User: The target is a site-specific integrase from Actinomycetes. What site does this nanobody face?

Target sequence: MTSLAPIMQGFFTERLTGRRASRHTVAAYRDTFRLLLHYTQTELGHPPAALDLADIDADLVGGFLDHLQAGRNNSIATRNARLAAIHSLFGYAALRCPEHALLIQRVLAIPKSAAMSPTCAS

Starting nanobody: QVQLQESGGGLVQAGGSLRLSCTTSGFTFDLYLLSWFRQAPGEEREFVGRIWIKDDFTRYADSVKGRFTISRDNAKNTFYLQMNSLKTEDTAVYYCAAKDKLTGLYYWGQGTQVTVSS

In silico complex, binder last:
């Protein structure tokens, strides 16, 4: 069972440090993950510290992004920035937890939203 | 090959009790999460409750909280849904579903009918 908390801690200490991510990027990613953990706890009811990587599947991530866009009036650009943070975390998870490849692939496959959708272009 | 089979459904009077069973077999992956869902005619499938295998933590839908309890018997690879104080609105086909730890995908049983009469 792959616990979520060690993966997230390793992401910040190993991946972001190794890539020399800016303080702005680190802060933005921490904010996204804080919101994601809160959403996950609300939806699943399980304490975040006890969550496993498998709790954060593509359906949950999609619901999270939709929830923030509708409930907090996040722009498409903000939604895409939060998705990028999640993709980065799961890219790191792929290296550390190859046994979760299908779970990770499905999260990485979530597409960015278009900034100028046809229904919004009028 | 992963298989889930529900049993224990039937007809029961309102206020009565019924225990459903979900027998699991063929898991080549670690079973991670077991959930119960139900579907009444013409309605969408509704979450009932779930149990996390690693710590036996449970969560229930508000509509059944306090009346339904999930438990397990590891020796029999079986999970239970104890349904008490049944109401006519609990009438539905009940499904168990197991979530695979590695893929995050659900495997579903065939369902068992529960009918609560007044």
């Amino acid at each position: 069972m792959t616990s979520l908390a060690p993966i997230m801690q390793g992401f910040f200490t190993e991946r972001l440090t190794g890539r020399r991510a800016s303080r702005h990027t680190v802060a933005a990613y921490r904010d996204t993950f804080r919101l994601l953990l809160h959403y996950t706890q609300t939806e699943l009811g399980h304490p975040p510290a006890a969550l496993d990587l498998a709790d954060i599947d593509a359906d949950l991530v999609g619901g999270f992004l939709d929830h923030l866009q509708a409930g907090r009036n996040n722009s498409i650009a903000t939604r895409n920035a939060r998705l990028a943070a999640i993709h980065s975390l799961f890219g790191y998870a792929a290296l550390r937890c190859p046994e979760h490849a299908l779970l990770i692939q499905r999260v990485l496959a979530i597409p960015k939203s278009a900034a100028m959708s046809p229904t919004c272009a009028s | 090959q992963v298989q889930l089979q529900e049993s224990g459904g039937g007809l029961v009077q309102a206020g009565g009790s019924l225990r459903l069973s979900c027998t699991t077999s063929g898991f080549t992956f670690d079973l991670y999460l077991l959930s119960w869902f139900r579907q009444a005619p013409g309605e969408e499938r509704e979450f009932v409750g779930r149990i996390w295998i690693k710590d036996d933590f449970t969560r229930y839908a508000d509509s059944v909280k306090g009346r339904f309890t999930i438990s397990r018997d590891n020796a029999k690879n079986t999970f239970y849904l104890q349904m008490n104080s049944l109401k006519t609105e609990d009438t539905a086909v009940y499904y168990c579903a197991a979530k695979d730890k590695l893929t995050g995908l659900y495997y579903w049983g065939q369902g068992t009918q529960v009918t609560v009469s007044s």

Expert: It spans the target's Leu44–Pro47 stretch, an acidic patch at Asp52, Asp55 and Asp57, and a loop and helix from Glu99 to Arg106. All structures and binding changes here are computational predictions, not observations. Numbering runs sequentially along each chain, without an antibody scheme.

User: What do Thr28→Ile, Trp52→His and Leu102→Tyr do, one in each binder CDR?

Expert: Predicted affinity decreases, so the start remains the running best. Binder Trp52 originally rests against target Leu44 and His46 and hydrogen-bonds to target Asp55. A smaller histidine may cover that surface poorly, but the variant cannot be placed reliably, and no substitution can be singled out.

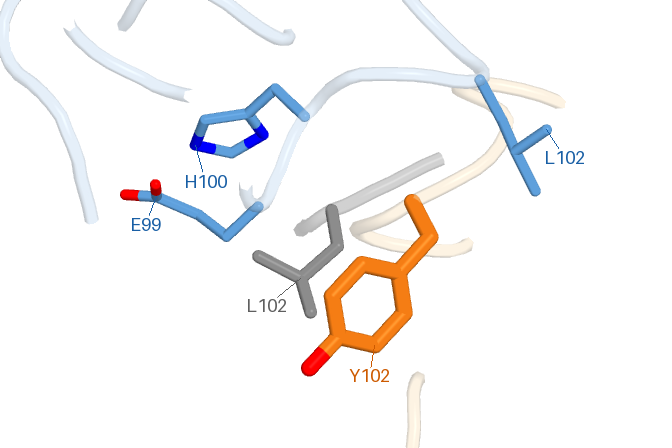
Binder Leu102→Tyr with target Glu99, His100 and Leu102, showing the old side chain in gray, the new in orange and target residues in blue. These views use one predicted model apiece and draw its polar contacts as dashes; the description keeps to bonds found in a majority of the models.

User: What about Lys101→Ile in CDR3?

Expert: The design is less likely to bind, by the model, and is dropped. Binder Lys101 touches target Met1, and its backbone bonds to target His100. The variant's placement is uncertain, but a branched, uncharged side chain may suit these acidic surroundings less well.

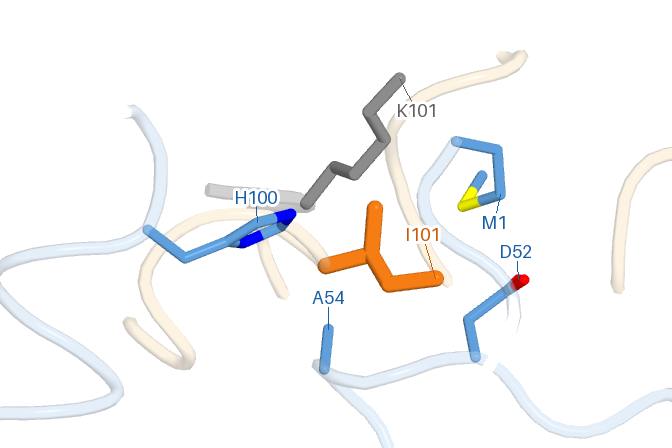
Lys101→Ile, overlaid on the earlier pose, with target Met1, Asp52, Ala54 and His100.

User: And Thr103→Ala, in the same loop?

Expert: The predicted effect is positive, making this the running best. Both threonine and alanine lie against target Leu102, so the contacts do not explain the gain.

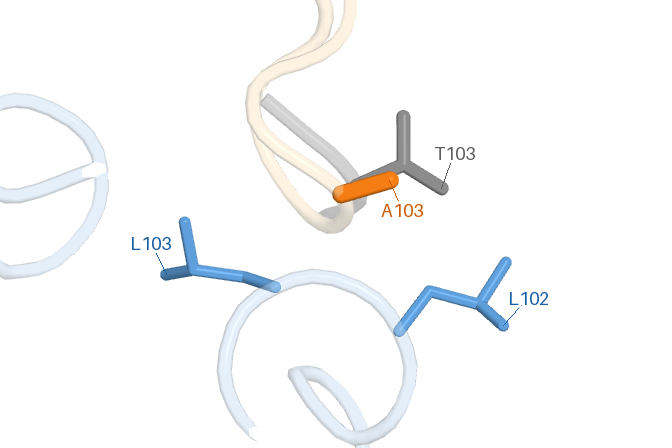
Thr103→Ala with target Leu102 and Leu103.

User: The next trial combines Tyr32→Asn in CDR1 with Leu102→Tyr and Ala103→Thr. How does it fare?

Expert: Predicted affinity increases, and all three carry forward, including the return to threonine. Binder Asn32 gives up tyrosine's contact with target Asp52 but still touches target Ala54 and hydrogen-bonds to target Asp55. Binder Tyr102 keeps leucine's contacts with target Glu99 and His100. A compact amide may fit the acidic patch better, though its contribution is not isolated.

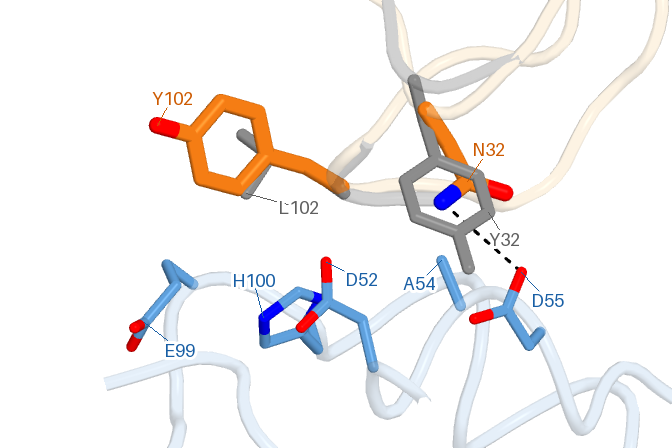
Tyr32→Asn and Leu102→Tyr with target Asp52, Ala54, Asp55, Glu99 and His100.

User: What follows from Leu33→Tyr in CDR1, with Ile53→Leu and Phe57→Tyr in CDR2?

Expert: The modelled interface deteriorates, and none is kept. Binder Tyr33 only grazes the target, while Tyr57 keeps the ring contact with target His46 and Pro47 and adds a hydrogen bond to the target's Gly45 backbone. Binder position 53 makes no lasting contact either way. These contacts leave the decline unexplained.

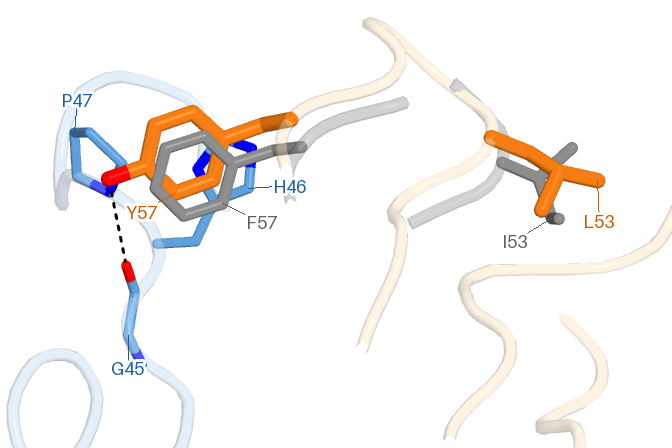
Phe57→Tyr and Ile53→Leu with target Gly45, His46 and Pro47.

User: How about Asn32→Tyr, with Tyr102→Phe and Tyr106→Pro in CDR3?

Expert: The set is predicted to be damaging, so the running best stands. Binder residue 32 trades its hydrogen bond to target Asp55 for one to the target's Ala54 backbone, which binder Lys99 stops bonding to. Binder Phe102 loses the backbone bond to target His100. Proline stays off the interface but could reshape CDR3.

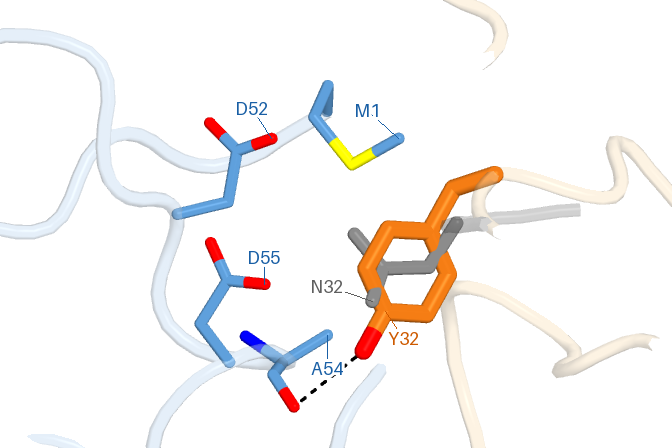
Asn32→Tyr with target Met1, Asp52, Ala54 and Asp55.

User: And Lys101→Arg alone?

Expert: It is predicted to be tolerated, with about no change, and is not adopted. In the running best, binder Lys101 only brushes the target. Arginine bonds to target His100 through its backbone. Given the earlier isoleucine result, a long, positive side chain may be what suits this position.

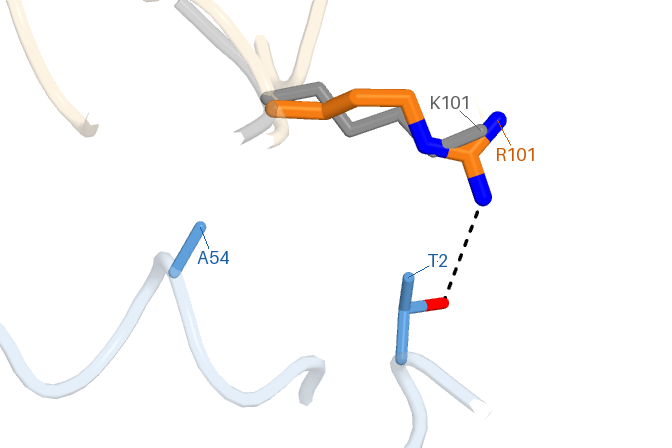
Lys101→Arg with target Thr2 and Ala54.

User: What happens with Asn32→Tyr, Phe57→Ser and, in CDR3, Leu105→Ile?

Expert: Predicted affinity decreases sharply, and the set is discarded. No dependable arrangement emerges, so only the old contacts offer clues. Serine removes the ring that lies on target His46 and Pro47, isoleucine reshapes a side chain touching target Leu102 and Arg106, and tyrosine adds bulk beside target Ala54. Any of these could contribute.

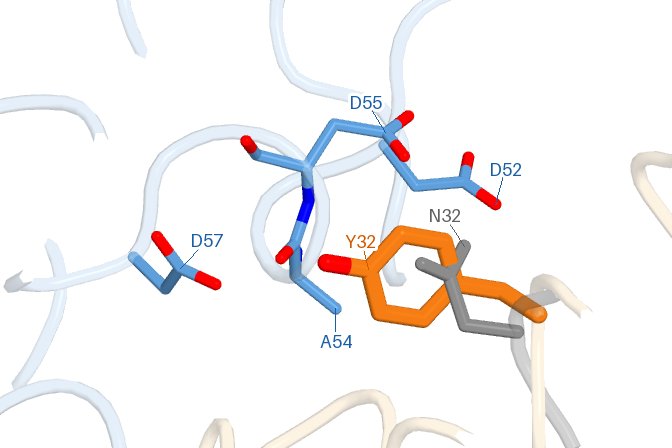
Asn32→Tyr, overlaid on the earlier pose, with target Asp52, Ala54, Asp55 and Asp57.

User: What about Leu33→Tyr and Phe57→Tyr again, now with Tyr106→Arg?

Expert: This design is more likely to bind, by the model, and becomes the running best. Binder Tyr33 settles against target Leu44, where leucine only skimmed target Asp55, and Tyr57 preserves the ring contacts. Binder Asn32 and Arg50 gain hydrogen bonds to the backbones of target Ala54 and Leu44, respectively. Binder Lys99 exchanges its bond to target Ala54 for a salt bridge with target Asp59, while Tyr102 loses its bond to target His100.

Binder Arg106 has no persistent contact, though its charge may complement the acidic target. The difference from the earlier trial of this pair could reflect adding Arg106, keeping Ile53, or both.

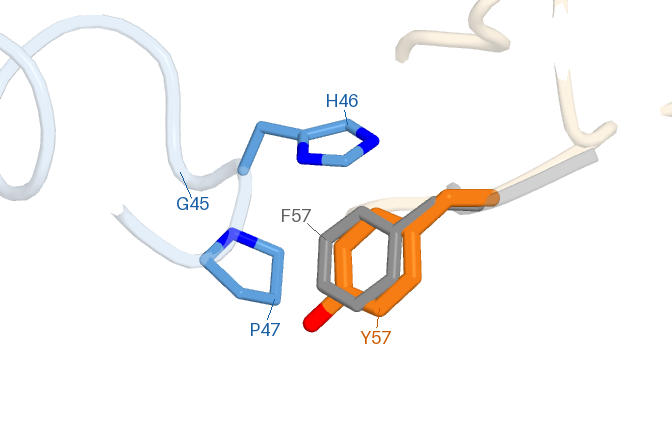
Phe57→Tyr with target Gly45, His46 and Pro47.

User: How do the binder's Asp55→Asn and Tyr57→Gln in CDR2 fare with Leu105→Ile?

Expert: The predicted effect is strongly negative, and nothing carries forward. Binder Asp55 and Tyr57 both engage target His46 in the running best, and Leu105 touches target Arg106. Removing the charge and the ring together may undo the hold on that histidine, but the new geometry is too uncertain to tell.

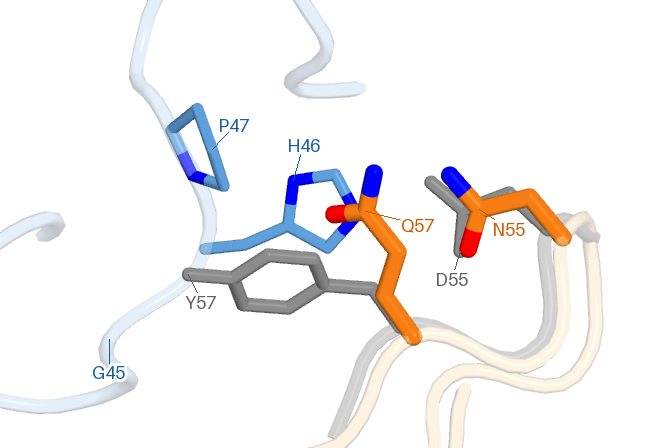
Tyr57→Gln and Asp55→Asn, overlaid on the earlier pose, with target Gly45, His46 and Pro47.

User: What does Arg50→Gly in CDR2 do?

Expert: The modelled interface deteriorates greatly, so arginine stays. Glycine has no side chain to reach the backbone of target Leu44. Binder Asn32 also loses its contacts with target Ala54 and Asp55, and new hydrogen bonds from binder Tyr57 and Lys99 do not compensate. This suggests that Arg50 helps seat the neighbouring loop too.

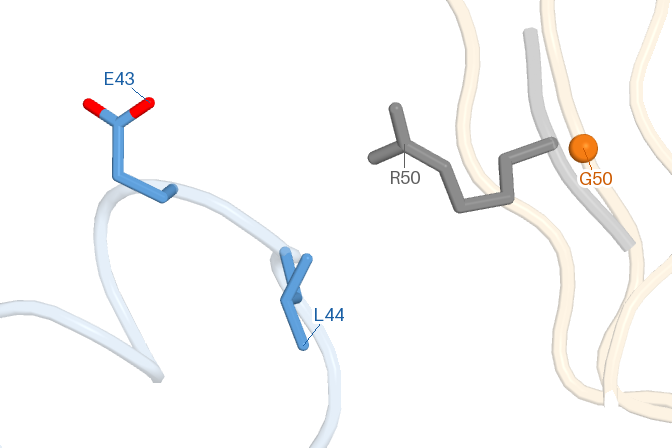
Arg50→Gly with target Glu43 and Leu44.

User: And Phe29→Ser and Asp30→Ser in CDR1, with Tyr57→Phe?

Expert: Predicted affinity is essentially unchanged, and the running best stays. Binder positions 29 and 30 have no stable target contact before or after. Phenylalanine covers target His46 and Pro47 as tyrosine does, suggesting that the ring matters more than its hydroxyl.

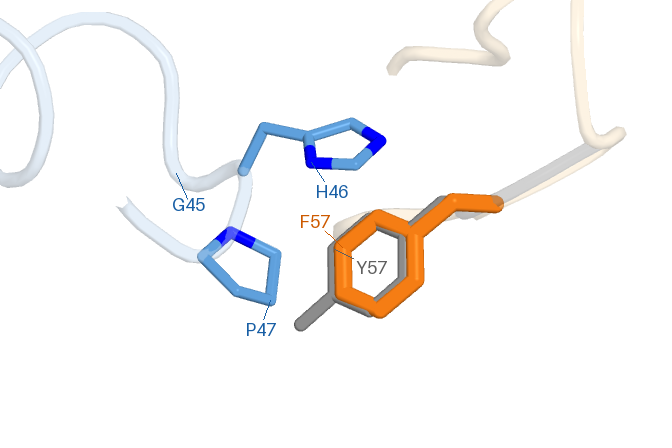
Tyr57→Phe with target Gly45, His46 and Pro47.

User: What about Tyr33→Trp?

Expert: It is predicted to be damaging, and tyrosine is retained. Tryptophan loses the packing against target Leu44 and only grazes target Asp55. The bond from binder Arg50 to target Leu44 and the salt bridge from Lys99 to target Asp59 also disappear, although other hydrogen bonds form. The larger ring seems to shift how the binder sits.

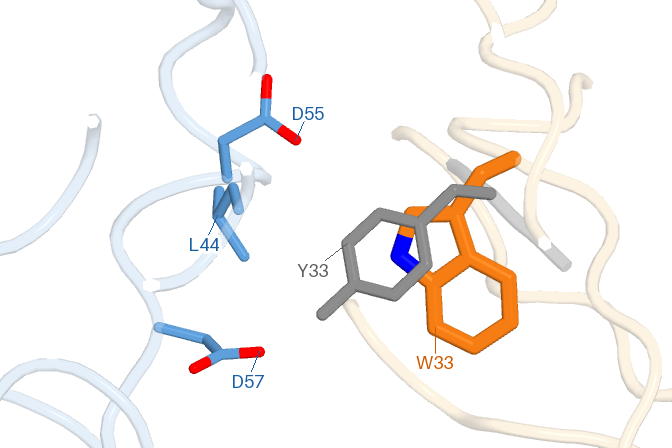
Tyr33→Trp with target Leu44, Asp55 and Asp57.

User: How does the trial of Tyr57→Phe, Tyr102→Leu and Arg106→Pro turn out?

Expert: By the model, this design is far less likely to bind, and it is set aside. Binder Leu102 still touches target Glu99, but the backbone bond at this position moves from target Leu103 to His100. Binder Asn32 lets go of target Ala54, and Trp52 loses its bond to target Asp55. Since Phe57 keeps its contacts and appears in a tolerated set, the CDR3 substitutions are the likelier cause.

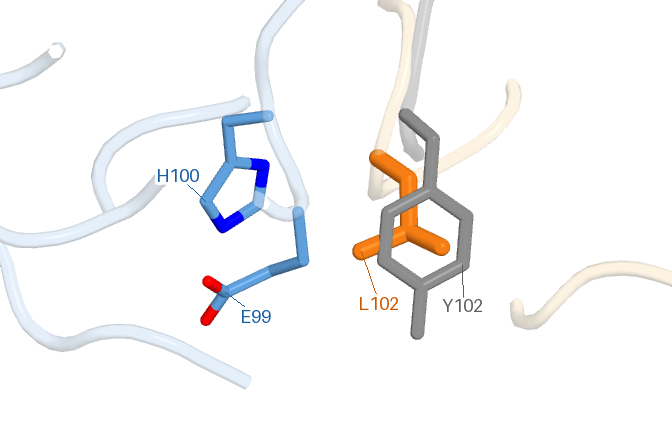
Tyr102→Leu with target Glu99 and His100.

User: What of Asn32→Phe, Arg50→Asn and Thr103→Lys?

Expert: Predicted affinity decreases steeply, and all three are dropped. The variant has no trustworthy placement. Phenylalanine cannot make asparagine's side-chain hydrogen bonds, Asn50 may be too short to reach target Leu44, and lysine brings charge toward the hydrophobic target Leu102. Their effects cannot be separated.

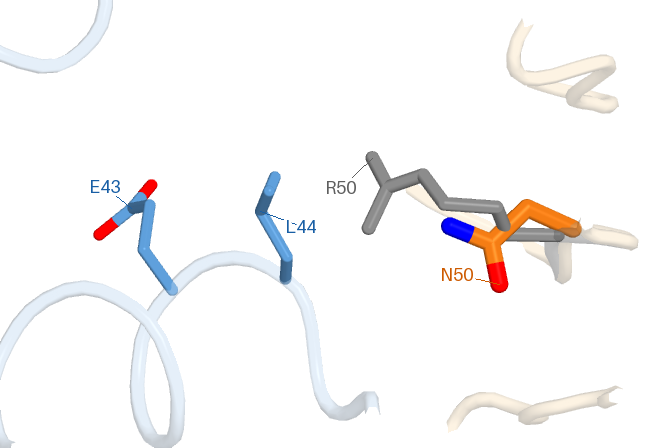
Arg50→Asn, overlaid on the earlier pose, with target Glu43 and Leu44.

User: And the binder's Asp55→Glu alone?

Expert: It is predicted to be severely damaging, so aspartate stays. Aspartate hydrogen-bonds to target His46, whereas the glutamate variant cannot be positioned with confidence. The charge is the same and the side chain just one carbon longer, so precise reach probably matters.

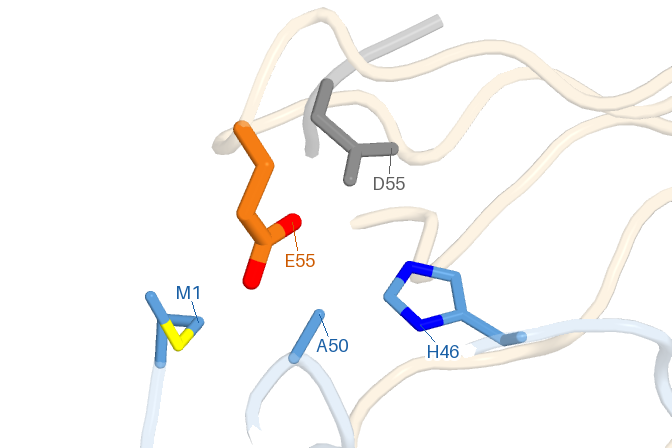
Binder Asp55→Glu with target Met1, His46 and Ala50.

User: Which design is best overall?

Expert: The one carrying Tyr32→Asn, Leu33→Tyr, Phe57→Tyr, Leu102→Tyr and Tyr106→Arg. Its predicted affinity increases greatly over the start, with moderate confidence in the modelled interface.

Final sequence: QVQLQESGGGLVQAGGSLRLSCTTSGFTFDLNYLSWFRQAPGEEREFVGRIWIKDDYTRYADSVKGRFTISRDNAKNTFYLQMNSLKTEDTAVYYCAAKDKYTGLRYWGQGTQVTVSS

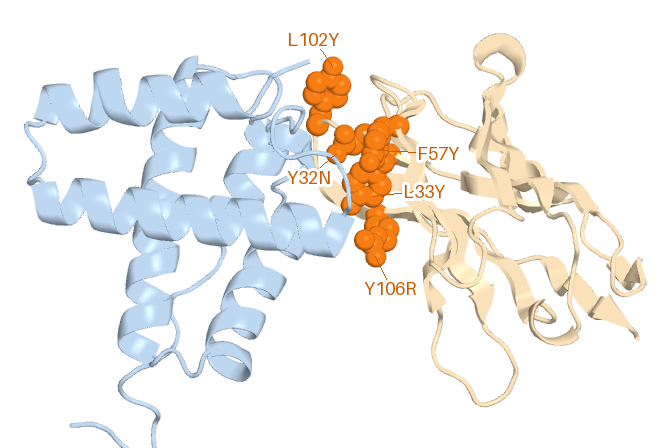
The whole final complex, with the target pale blue, the binder pale orange and side chains that differ from the start as orange spheres.

User: What does this target want from a binder?

Expert: Around target Leu44, His46 and Pro47, the predictions favor aromatic binder residues: Tyr33, Trp52, and tyrosine or phenylalanine at 57. Beside them, they favor a long Arg50 reaching the target backbone and a short binder Asp55 bonding to target His46.

At the acidic patch, they favor a compact Asn32 bonding to target Ala54 and Asp55, with binder Lys54 pairing with target Asp52, and Lys99 with target Asp57 and Asp59, though neither lysine is varied. In CDR3, the favored design has a positive residue at 101, Tyr102 against target Glu99 and His100, Thr103 on target Leu102, and Leu105 on target Arg106.

Single substitutions argue against glycine at binder position 50, glutamate at 55, tryptophan at 33 and isoleucine at 101. Rings at 32, loss of the ring at 57, isoleucine at 105 and proline at 106 also look unfavorable in the predictions, but only on the evidence of combined substitutions.